# Mutating a minibinder against Acinetobacter TolA

The target was the TolA protein of Acinetobacter.

Target sequence: MIHKLLTLIILLSPLSYAENINITIPSTSIPQGISLERYNQLHLAYQRKAFAEKAGTHVEVAAKAKTVIDEDRSEKVRSDAQKVNAKAEAAAKARAERDAYQAKALVEQKVREDAANKKAEARKIASSAKRDFESKIINAWKIPDGFTEKKATAHIPLSNNGDVLSIVVATTEPQLRAGIEQAVRSAAPYPMPSDPEARSQARSFTASFTVK

Starting binder: SDEDEEDAAVNRFAEEAARRAVERGEVEEPGEMVIAFWQAVEAARDQGLSVDDMIEELEEQLEAADPDDEELRSKLRVLIRMFREFREYKRAQA

The predicted pose of the binder on its target:
């Protein structure tokens, strides 16, 4: 016969992510100083004055050139540092966005897991209620003679209050059908769970009967 | 309540659809098909499946069924028809 396994749901969602970004800041090389030439003392008094005046002029030009070079190096170092900082900020932002995405995914998974757990707990409560329903029907059972070993199945949709909405019995034996219907109605109302999800599941009640 | 009315309406539909299957000579006794229909409706509600999803699942089960098990295959065909009729019934209510 057709069973509760008519519908299958396959859920495949293995998600696991862990990523870290390491940023290494490179060091900058600095050029070395320049060797100086040494000259003999030549024509000390007169050449020293002219040479010192000329050398003083060269020192001034060299000092201005060094200042310009130092300023250019300072701007390049500052610009390079700003680029490194911008890359670090972009990497930190990307990491934060990835972490936020992963956190959102974990929350969504937790919500799905909690919903599944609540549904599973409701299923346990509904099953317990259905066992109580079966006991009530058995206690109300008055079996006519002559039905030993006969089988029947019944579906009994219930209201939220446990009242019988209808009784559908699958049997070819009219007297057995009537006996089952009488027992089911006599056992009403059925004690419904207070939990709404469990109550919804318990409303759809199927029982199998075998007369011994 | 609205749930009680809906379930009563579903049961009336299932009984009428099963009776039509008996009239067509597809089954001898309607109760079995009404119960099978309800079991499928319960599975759909539990799993959040639409009527179209249920029809597709039942068609897959018919395709997978033992070709020599004509009793099962016949019952699956009736159940598929009941769900197709149920789909039209629901559309008429919209």
């Amino acid at each position: 016969m057709i069973h509760k396994l008519l519908t299958l749901i396959i859920l495949l969602s293995p998600l696991s992510y862990a990523e870290n970004i390491n940023i290494t800041i490179p060091s900058t090389s600095i050029p070395q100083g320049i060797s100086l030439e040494r000259y003999n003392q030549l024509h000390l008094a007169y050449q020293r004055k002219a040479f010192a005046e000329k050398a003083g002029t060269h020192v001034e030009v060299a000092a201005k050139a060094k200042t310009v070079i130092d300023e250019d190096r300072s701007e390049k170092v500052r610009s390079d540092a700003q680029k490194v900082n911008a890359k670090a900020e972009a990497a930190a932002k990307a990491r934060a966005e990835r972490d936020a995405y992963q956190a959102k995914a974990l929350v969504e998974q937790k919500v799905r897991e909690d919903a599944a757990n609540k549904k599973a707990e409701a299923r346990k409560i509904a099953s317990s209620a259905k066992r109580d329903f079966e006991s009530k029907i058995i206690n109300a059972w008055k079996i006519p003679d002559g039905f030993t070993e006969k089988k029947a199945t019944a579906h009994i949709p219930l209201s939220n209050n446990g009242d019988v909405l209808s009784i559908v019995v699958a049997t070819t034996e009219p007297q057995l059908r009537a006996g089952i219907e009488q027992a089911v109605r006599s056992a009403a109302p059925y004690p419904m769970p207070s939990d709404p999800e469990a109550r919804s599941q318990a409303r759809s009640f199927t029982a199998s009967f075998t007369v011994k | 309540s609205d749930e009680d009315e809906e379930d009563a309406a579903v049961n009336r539909f299932a009984e009428e659809a099963a009776r039509r299957a008996v009239e067509r000579g597809e089954v001898e006794e309607p109760g079995e098909m009404v119960i099978a229909f309800w079991q499928a409706v319960e599975a759909a509600r539990d799993q959040g499946l639409s009527v179209d999803d249920m029809i597709e699942e039942l068609e897959e089960q018919l395709e997978a069924a033992d070709p020599d098990d004509e009793e099962l295959r016949s019952k699956l065909r009736v159940l598929i028809r009941m769900f197709r009729e149920f789909r039209e019934y629901k559309r008429a209510q919209a």

All structures and binding outcomes here were predicted by computer, and none was checked by experiment.

## Trial 1: A40Y, Q61F

Neither Ala40 in binder helix 2 nor Gln61 in helix 3 had a lasting target contact. The predicted annotation for A40Y with Q61F was affinity-reducing. The variant could not be placed reliably. The added aromatic bulk may have disturbed the binder's own packing.

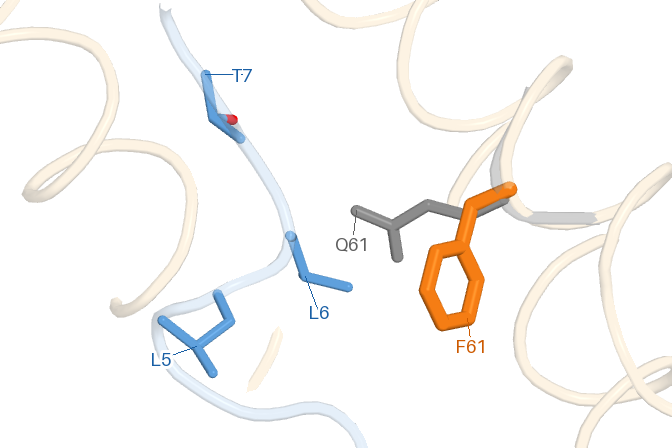
Q61F overlaid on the earlier pose near target Leu5, Leu6 and Thr7, with the old side chain gray, the new one orange and target residues blue. Only one of the repeated predictions is pictured each time, with dashes for its possible hydrogen bonds; the text follows the consensus of the predictions, so the two can differ.

## Trial 2: D46V, L79E

Binder Asp46, in helix 2, formed salt bridges with target Lys119 and Arg123 and a backbone hydrogen bond to Lys119. Leu79, in helix 4, made no regular contact. The variant's modelled grip loosened, and its position became uncertain. Valine cannot form salt bridges, but a charge at position 79 could also have unsettled the fold.

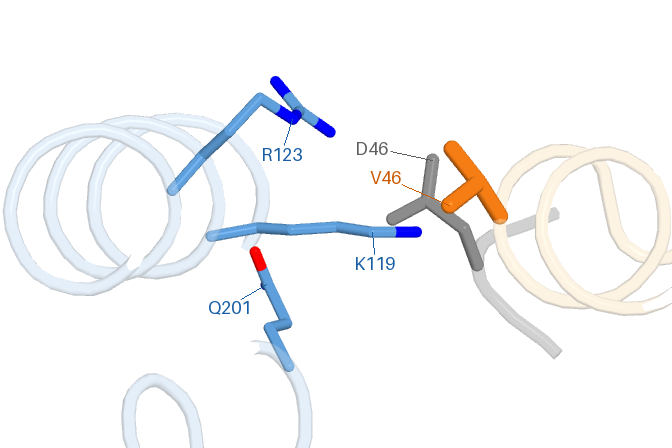
D46V with target Lys119, Arg123 and Gln201.

## Trial 3: S1L, N11Y

Binder Ser1 grazed target Asn160, and Asn11 in helix 1 hydrogen-bonded to target Ser166. With S1L and N11Y, predicted binding got worse. No dependable complex emerged. Tyrosine may have been a poor substitute for the compact amide, though its effect was not isolated.

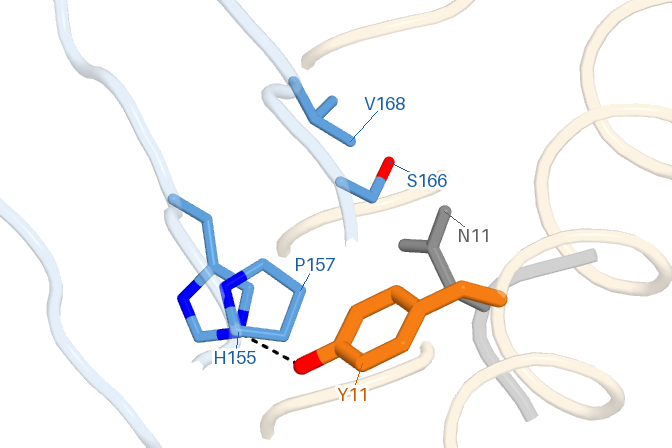
N11Y with target His155, Pro157, Ser166 and Val168.

## Trial 4: A40G, A43E, G48E

Binder Ala40 and Ala43 in helix 2, and Gly48 in the following loop, had no persistent target contacts. The variant was a keeper, predicted to bind better, and became the template. The binder repositioned, but none of the new residues engaged the target, so the contacts did not explain the gain.

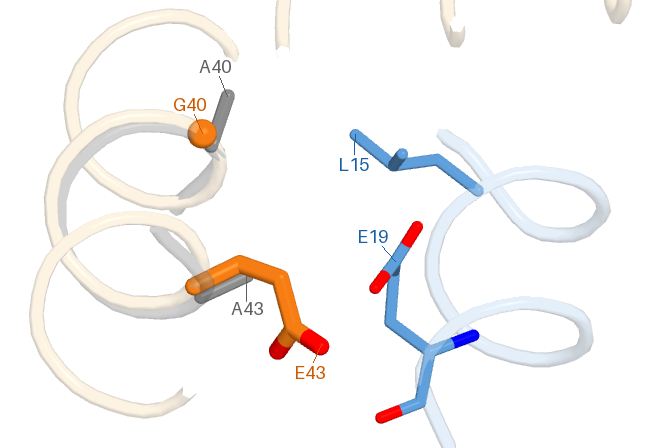
A43E and A40G near target Leu15 and Glu19, with the old binder superimposed on the new pose.

## Trial 5: E3A, E32R, W38F

Binder Glu3, in helix 1, hydrogen-bonded to target Asn160 and held Arg203 through a salt bridge and a backbone hydrogen bond. In helix 2, Glu32 brushed target Ala170 and Trp38 lay against target His155. Computed affinity came out behind the template's, with no trustworthy placement. Losing the Glu3 carboxylate or shrinking the ring at position 38 were both plausible causes.

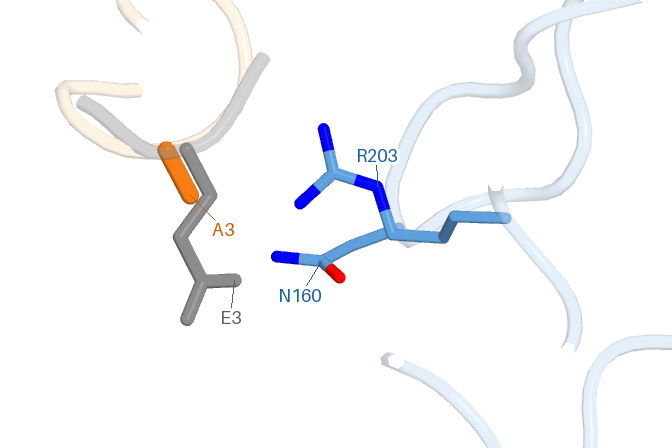
E3A with target Asn160 and Arg203.

## Trial 6: N11L, E57M, L72F

Binder Asn11 still hydrogen-bonded to target Ser166, while Glu57 (helix 3) and Leu72 (helix 4) had no stable contacts. The predicted annotation was strongly affinity-reducing. The binding geometry was unresolved. Leucine could not supply the side-chain hydrogen bond, which may have contributed.

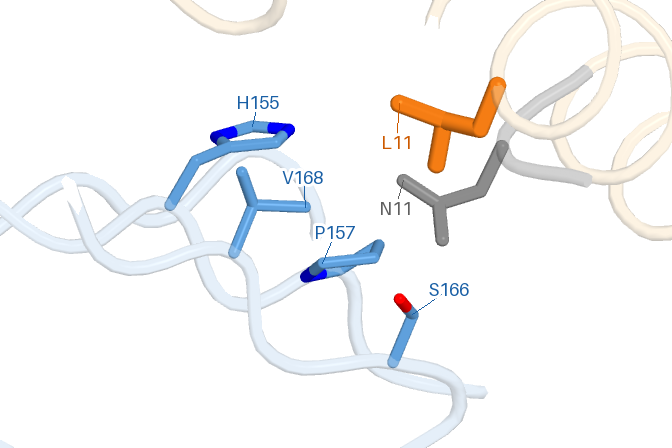
N11L with target His155, Pro157, Ser166 and Val168.

## Trial 7: D7F

Binder Asp7, in helix 1, formed a salt bridge with target Arg203. The predicted grip of D7F tightened greatly, and it became the template.

Phe7 nestled against target Pro157, Leu165, Arg203 and Ser204. As the binder shifted, its Glu15 gained a hydrogen bond to target Ser166, and Asn11 lost its own. The binder also gave up the Glu3 salt bridge to target Arg203 and the Glu42 contact with target Ser204. Proline, leucine and the aliphatic stem of arginine offer a nonpolar surface, and covering it with a ring probably outweighed the lost ion pairs.

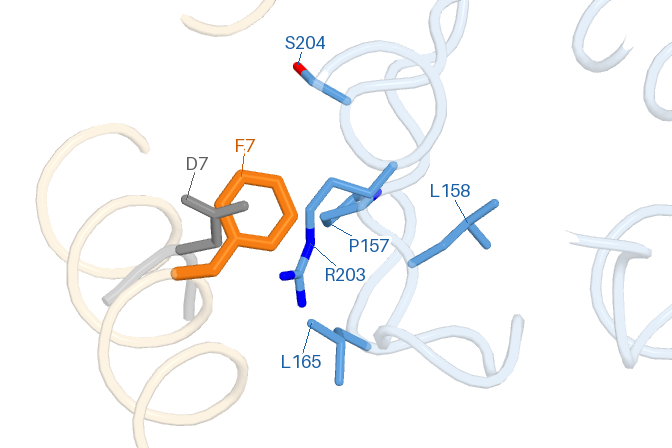
D7F with target Pro157, Leu158, Leu165, Arg203 and Ser204.

## Trial 8: A14I, Q47E

Binder Ala14 (helix 1) and Gln47 (helix 2) had no sustained target contacts. With both mutations, modelled binding got better, and this variant became the template. Neither new residue engaged the target, but in the adjusted pose binder Glu29 leaned on target Thr171 and binder Glu42 formed a salt bridge with target Lys130. The benefit was probably indirect and could not be assigned to either mutation.

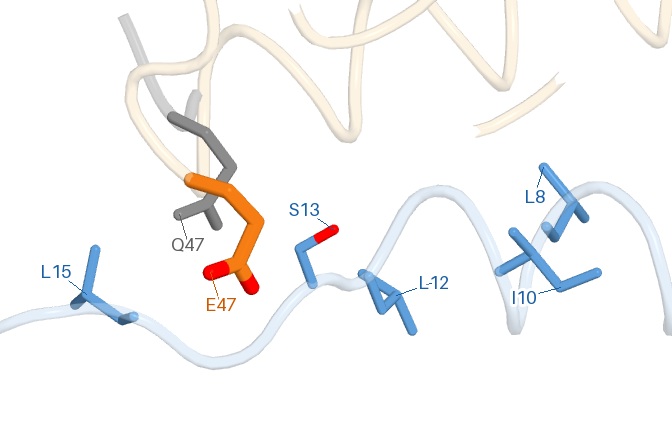
Q47E near target Leu8, Ile10, Leu12, Ser13 and Leu15.

## Trial 9: L72A

Binder Leu72, in helix 4, had no consistent contact with the target. L72A brought no predicted gain or loss, and the template stayed. Ala72 was equally uninvolved, although the binder moved and its Glu29 left target Thr171. Neither the leucine nor that contact seemed essential.

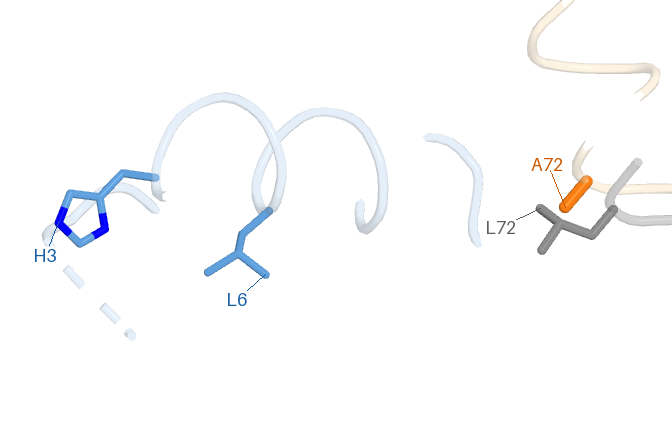
L72A near target His3 and Leu6.

## Trial 10: E3Q, D4L

In helix 1, binder Glu3 hydrogen-bonded to target Asn160, while Asp4 rested on target Ser159 and hydrogen-bonded to the Asn160 backbone. Predicted affinity came out far behind the template's, and no reliable pose was found. This polar target loop may favor acidic partners: glutamine lacks the charge, and leucine cannot accept the backbone's hydrogen bond.

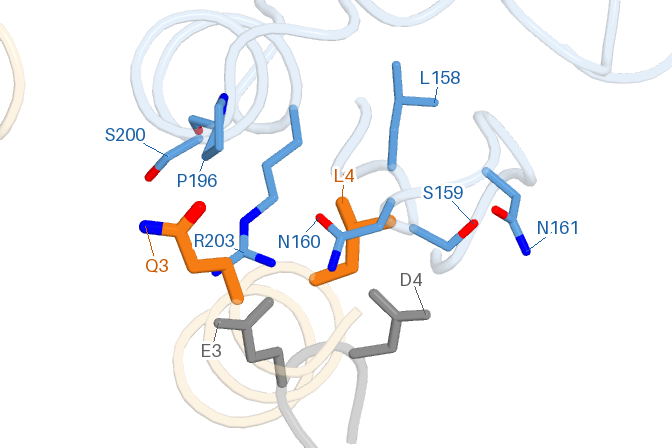
E3Q and D4L overlaid on the earlier pose, with target residues including Ser159, Asn160 and Arg203.

## Trial 11: E3W, W38L

Binder Glu3 bonded to target Asn160, and binder Trp38 covered target His155. The computed annotation for this pair was strongly affinity-reducing. The complex was too uncertain to read contacts from. A bulky ring beside a polar loop, the loss of an aromatic face against histidine, or both could have been responsible.

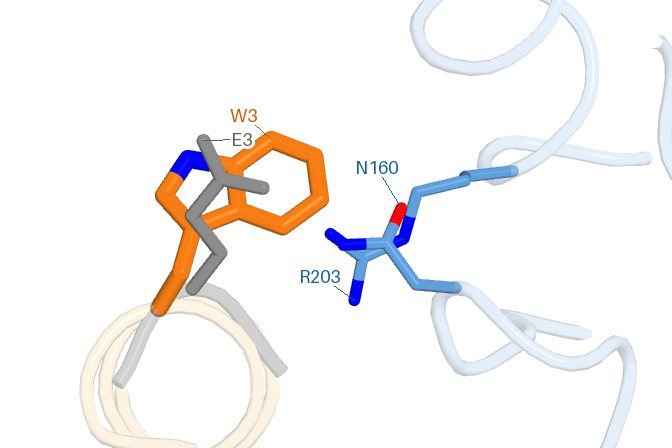
E3W with target Asn160 and Arg203.

## Trial 12: K75Q

Binder Lys75, in helix 4, held no lasting contact. The modelled grip of K75Q neither tightened nor loosened appreciably, so it was not carried forward. Gln75 just skimmed target Met1, and a change in pose again separated binder Glu29 from target Thr171. The charge at position 75 appeared to matter little.

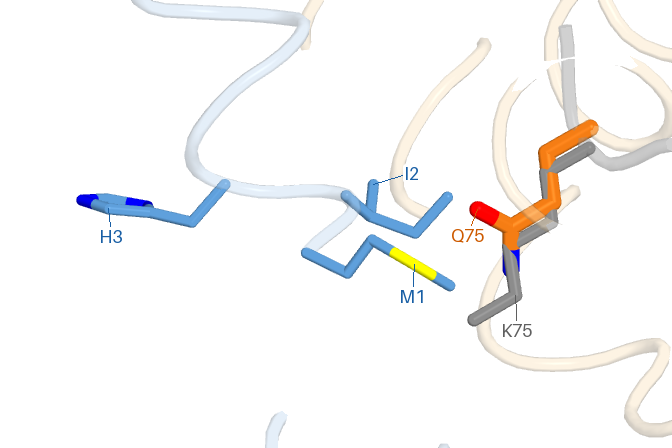
K75Q near target Met1, Ile2 and His3.

## Trial 13: E3K, N11I, V34L

Binder Glu3 hydrogen-bonded to target Asn160. Asn11 by now hydrogen-bonded to target His155 and sat against Pro157, while Val34 in helix 2 met target Val168. With these three mutations, predicted binding got worse.

Lys3 only grazed target Asn160 and Arg203, Ile11 lay against Pro157 and Leu165, and Leu34 stayed on Val168. The binder shifted, parting its Phe7 from target Ser204, Glu15 from Val168 and Glu29 from Thr171. The new nonpolar contact apparently did not repay the lost hydrogen bonds, and lysine may have been unwelcome near Arg203.

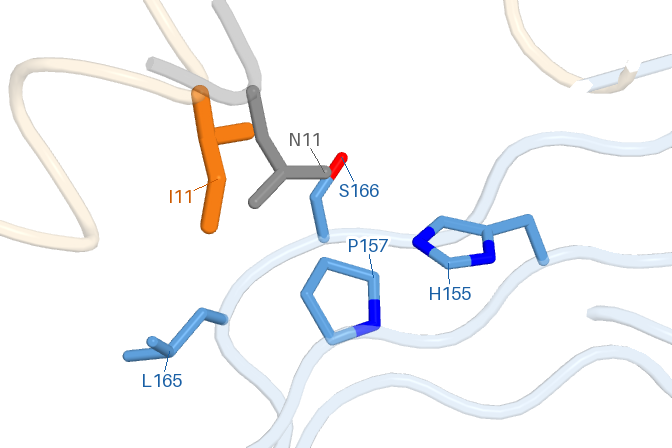
N11I with target His155, Pro157, Leu165 and Ser166.

## Trial 14: E32Q, V34M, G40V

In binder helix 2, Glu32 lightly touched target Ala170, Val34 met target Val168, and Gly40 had no regular partner. The variant was dropped, predicted to bind far worse.

Gln32 and Met34 kept their predecessors' contacts, and Val40 reached target Leu8. In the altered pose, binder Glu15 lost both target Ser166 and Val168, and Glu29 lost Thr171. Extra bulk at position 34 or 40 may have displaced Glu15 from the target's strand.

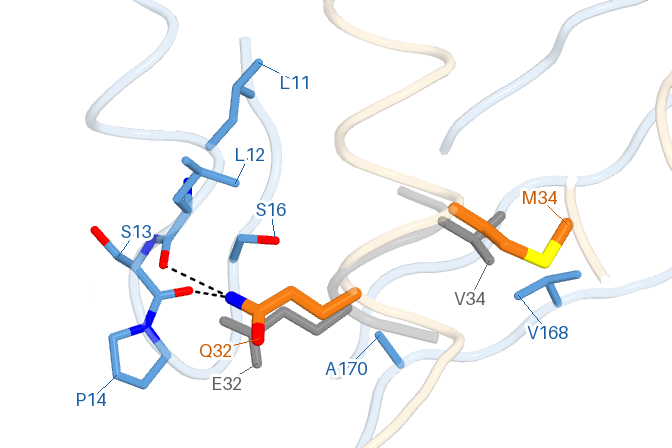
E32Q and V34M with target residues including Val168 and Ala170.

## Trial 15: Q39W, D46Y

In helix 2, binder Gln39 brushed target Thr206, and Asp46 formed a salt bridge with target Arg123. Predicted affinity came out about even with the template's, and the mutations were not kept.

Trp39 contacted target Leu11, Tyr17, Thr153 and Thr206. Tyr46 lay against Arg123 and made a backbone hydrogen bond to Lys119. With the binder repositioned, its Glu57 met target Lys4, and its Gln61 hydrogen-bonded to the backbone of target Leu5 and Ile9. These additions may only have offset the lost salt bridge, or contributed little.

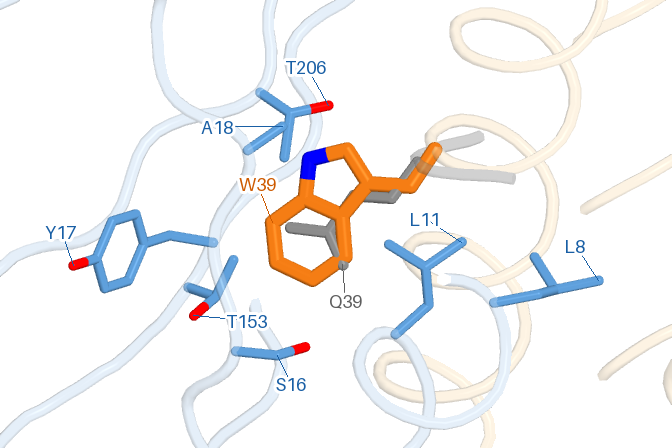
Q39W with target residues including Leu11, Tyr17, Thr153 and Thr206.

## The final design

The best design was the template from trial 8, carrying D7F, A14I, A40G, A43E, Q47E and G48E. Its interface was modelled with confidence, and it was predicted to bind far better than the starting binder.

Final sequence: SDEDEEFAAVNRFIEEAARRAVERGEVEEPGEMVIAFWQGVEEARDEELSVDDMIEELEEQLEAADPDDEELRSKLRVLIRMFREFREYKRAQA

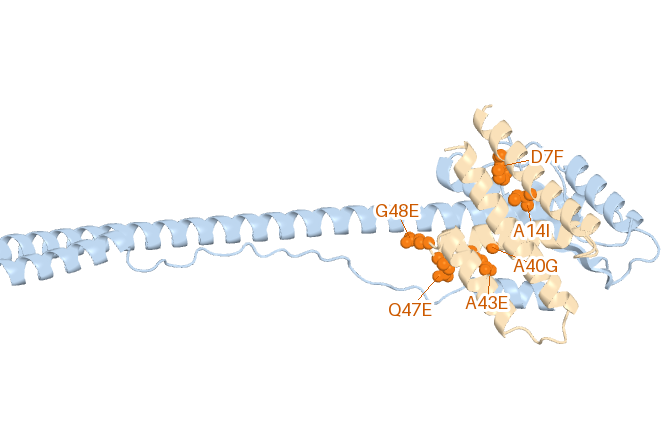
The final complex, with the target pale blue, the binder pale orange and the side chains that differ from the start as orange spheres.

## What the predictions favored

The clearest preference was for an aromatic side chain at binder position 7, against target Pro157, Leu165, Arg203 and Ser204. D7F was the only gain traced to a single mutation. Around it, helix 1 used polar residues: Glu3 and Asp4 at the target's Ser159–Asn160 loop, Asn11 at His155 and Glu15 at Ser166.

Helix 2 supplied nonpolar contacts, with Val34 on target Val168, Ile35 on Thr153, Ala154 and Ala170, and Trp38 on His155. Acidic binder residues met basic target ones: Glu29 with Arg177, Glu42 with Lys130 and Asp46 with Arg123. Binder Arg45 added contacts with target Lys119 and Gln201.

The predictions disfavored every variant that replaced Glu3, Asp4, Asn11, Val34 or Trp38, or put a residue larger than alanine at position 40. Each carried several mutations, so these were cautions rather than isolated effects. Variants that reached the target's N-terminal segment showed no predicted benefit.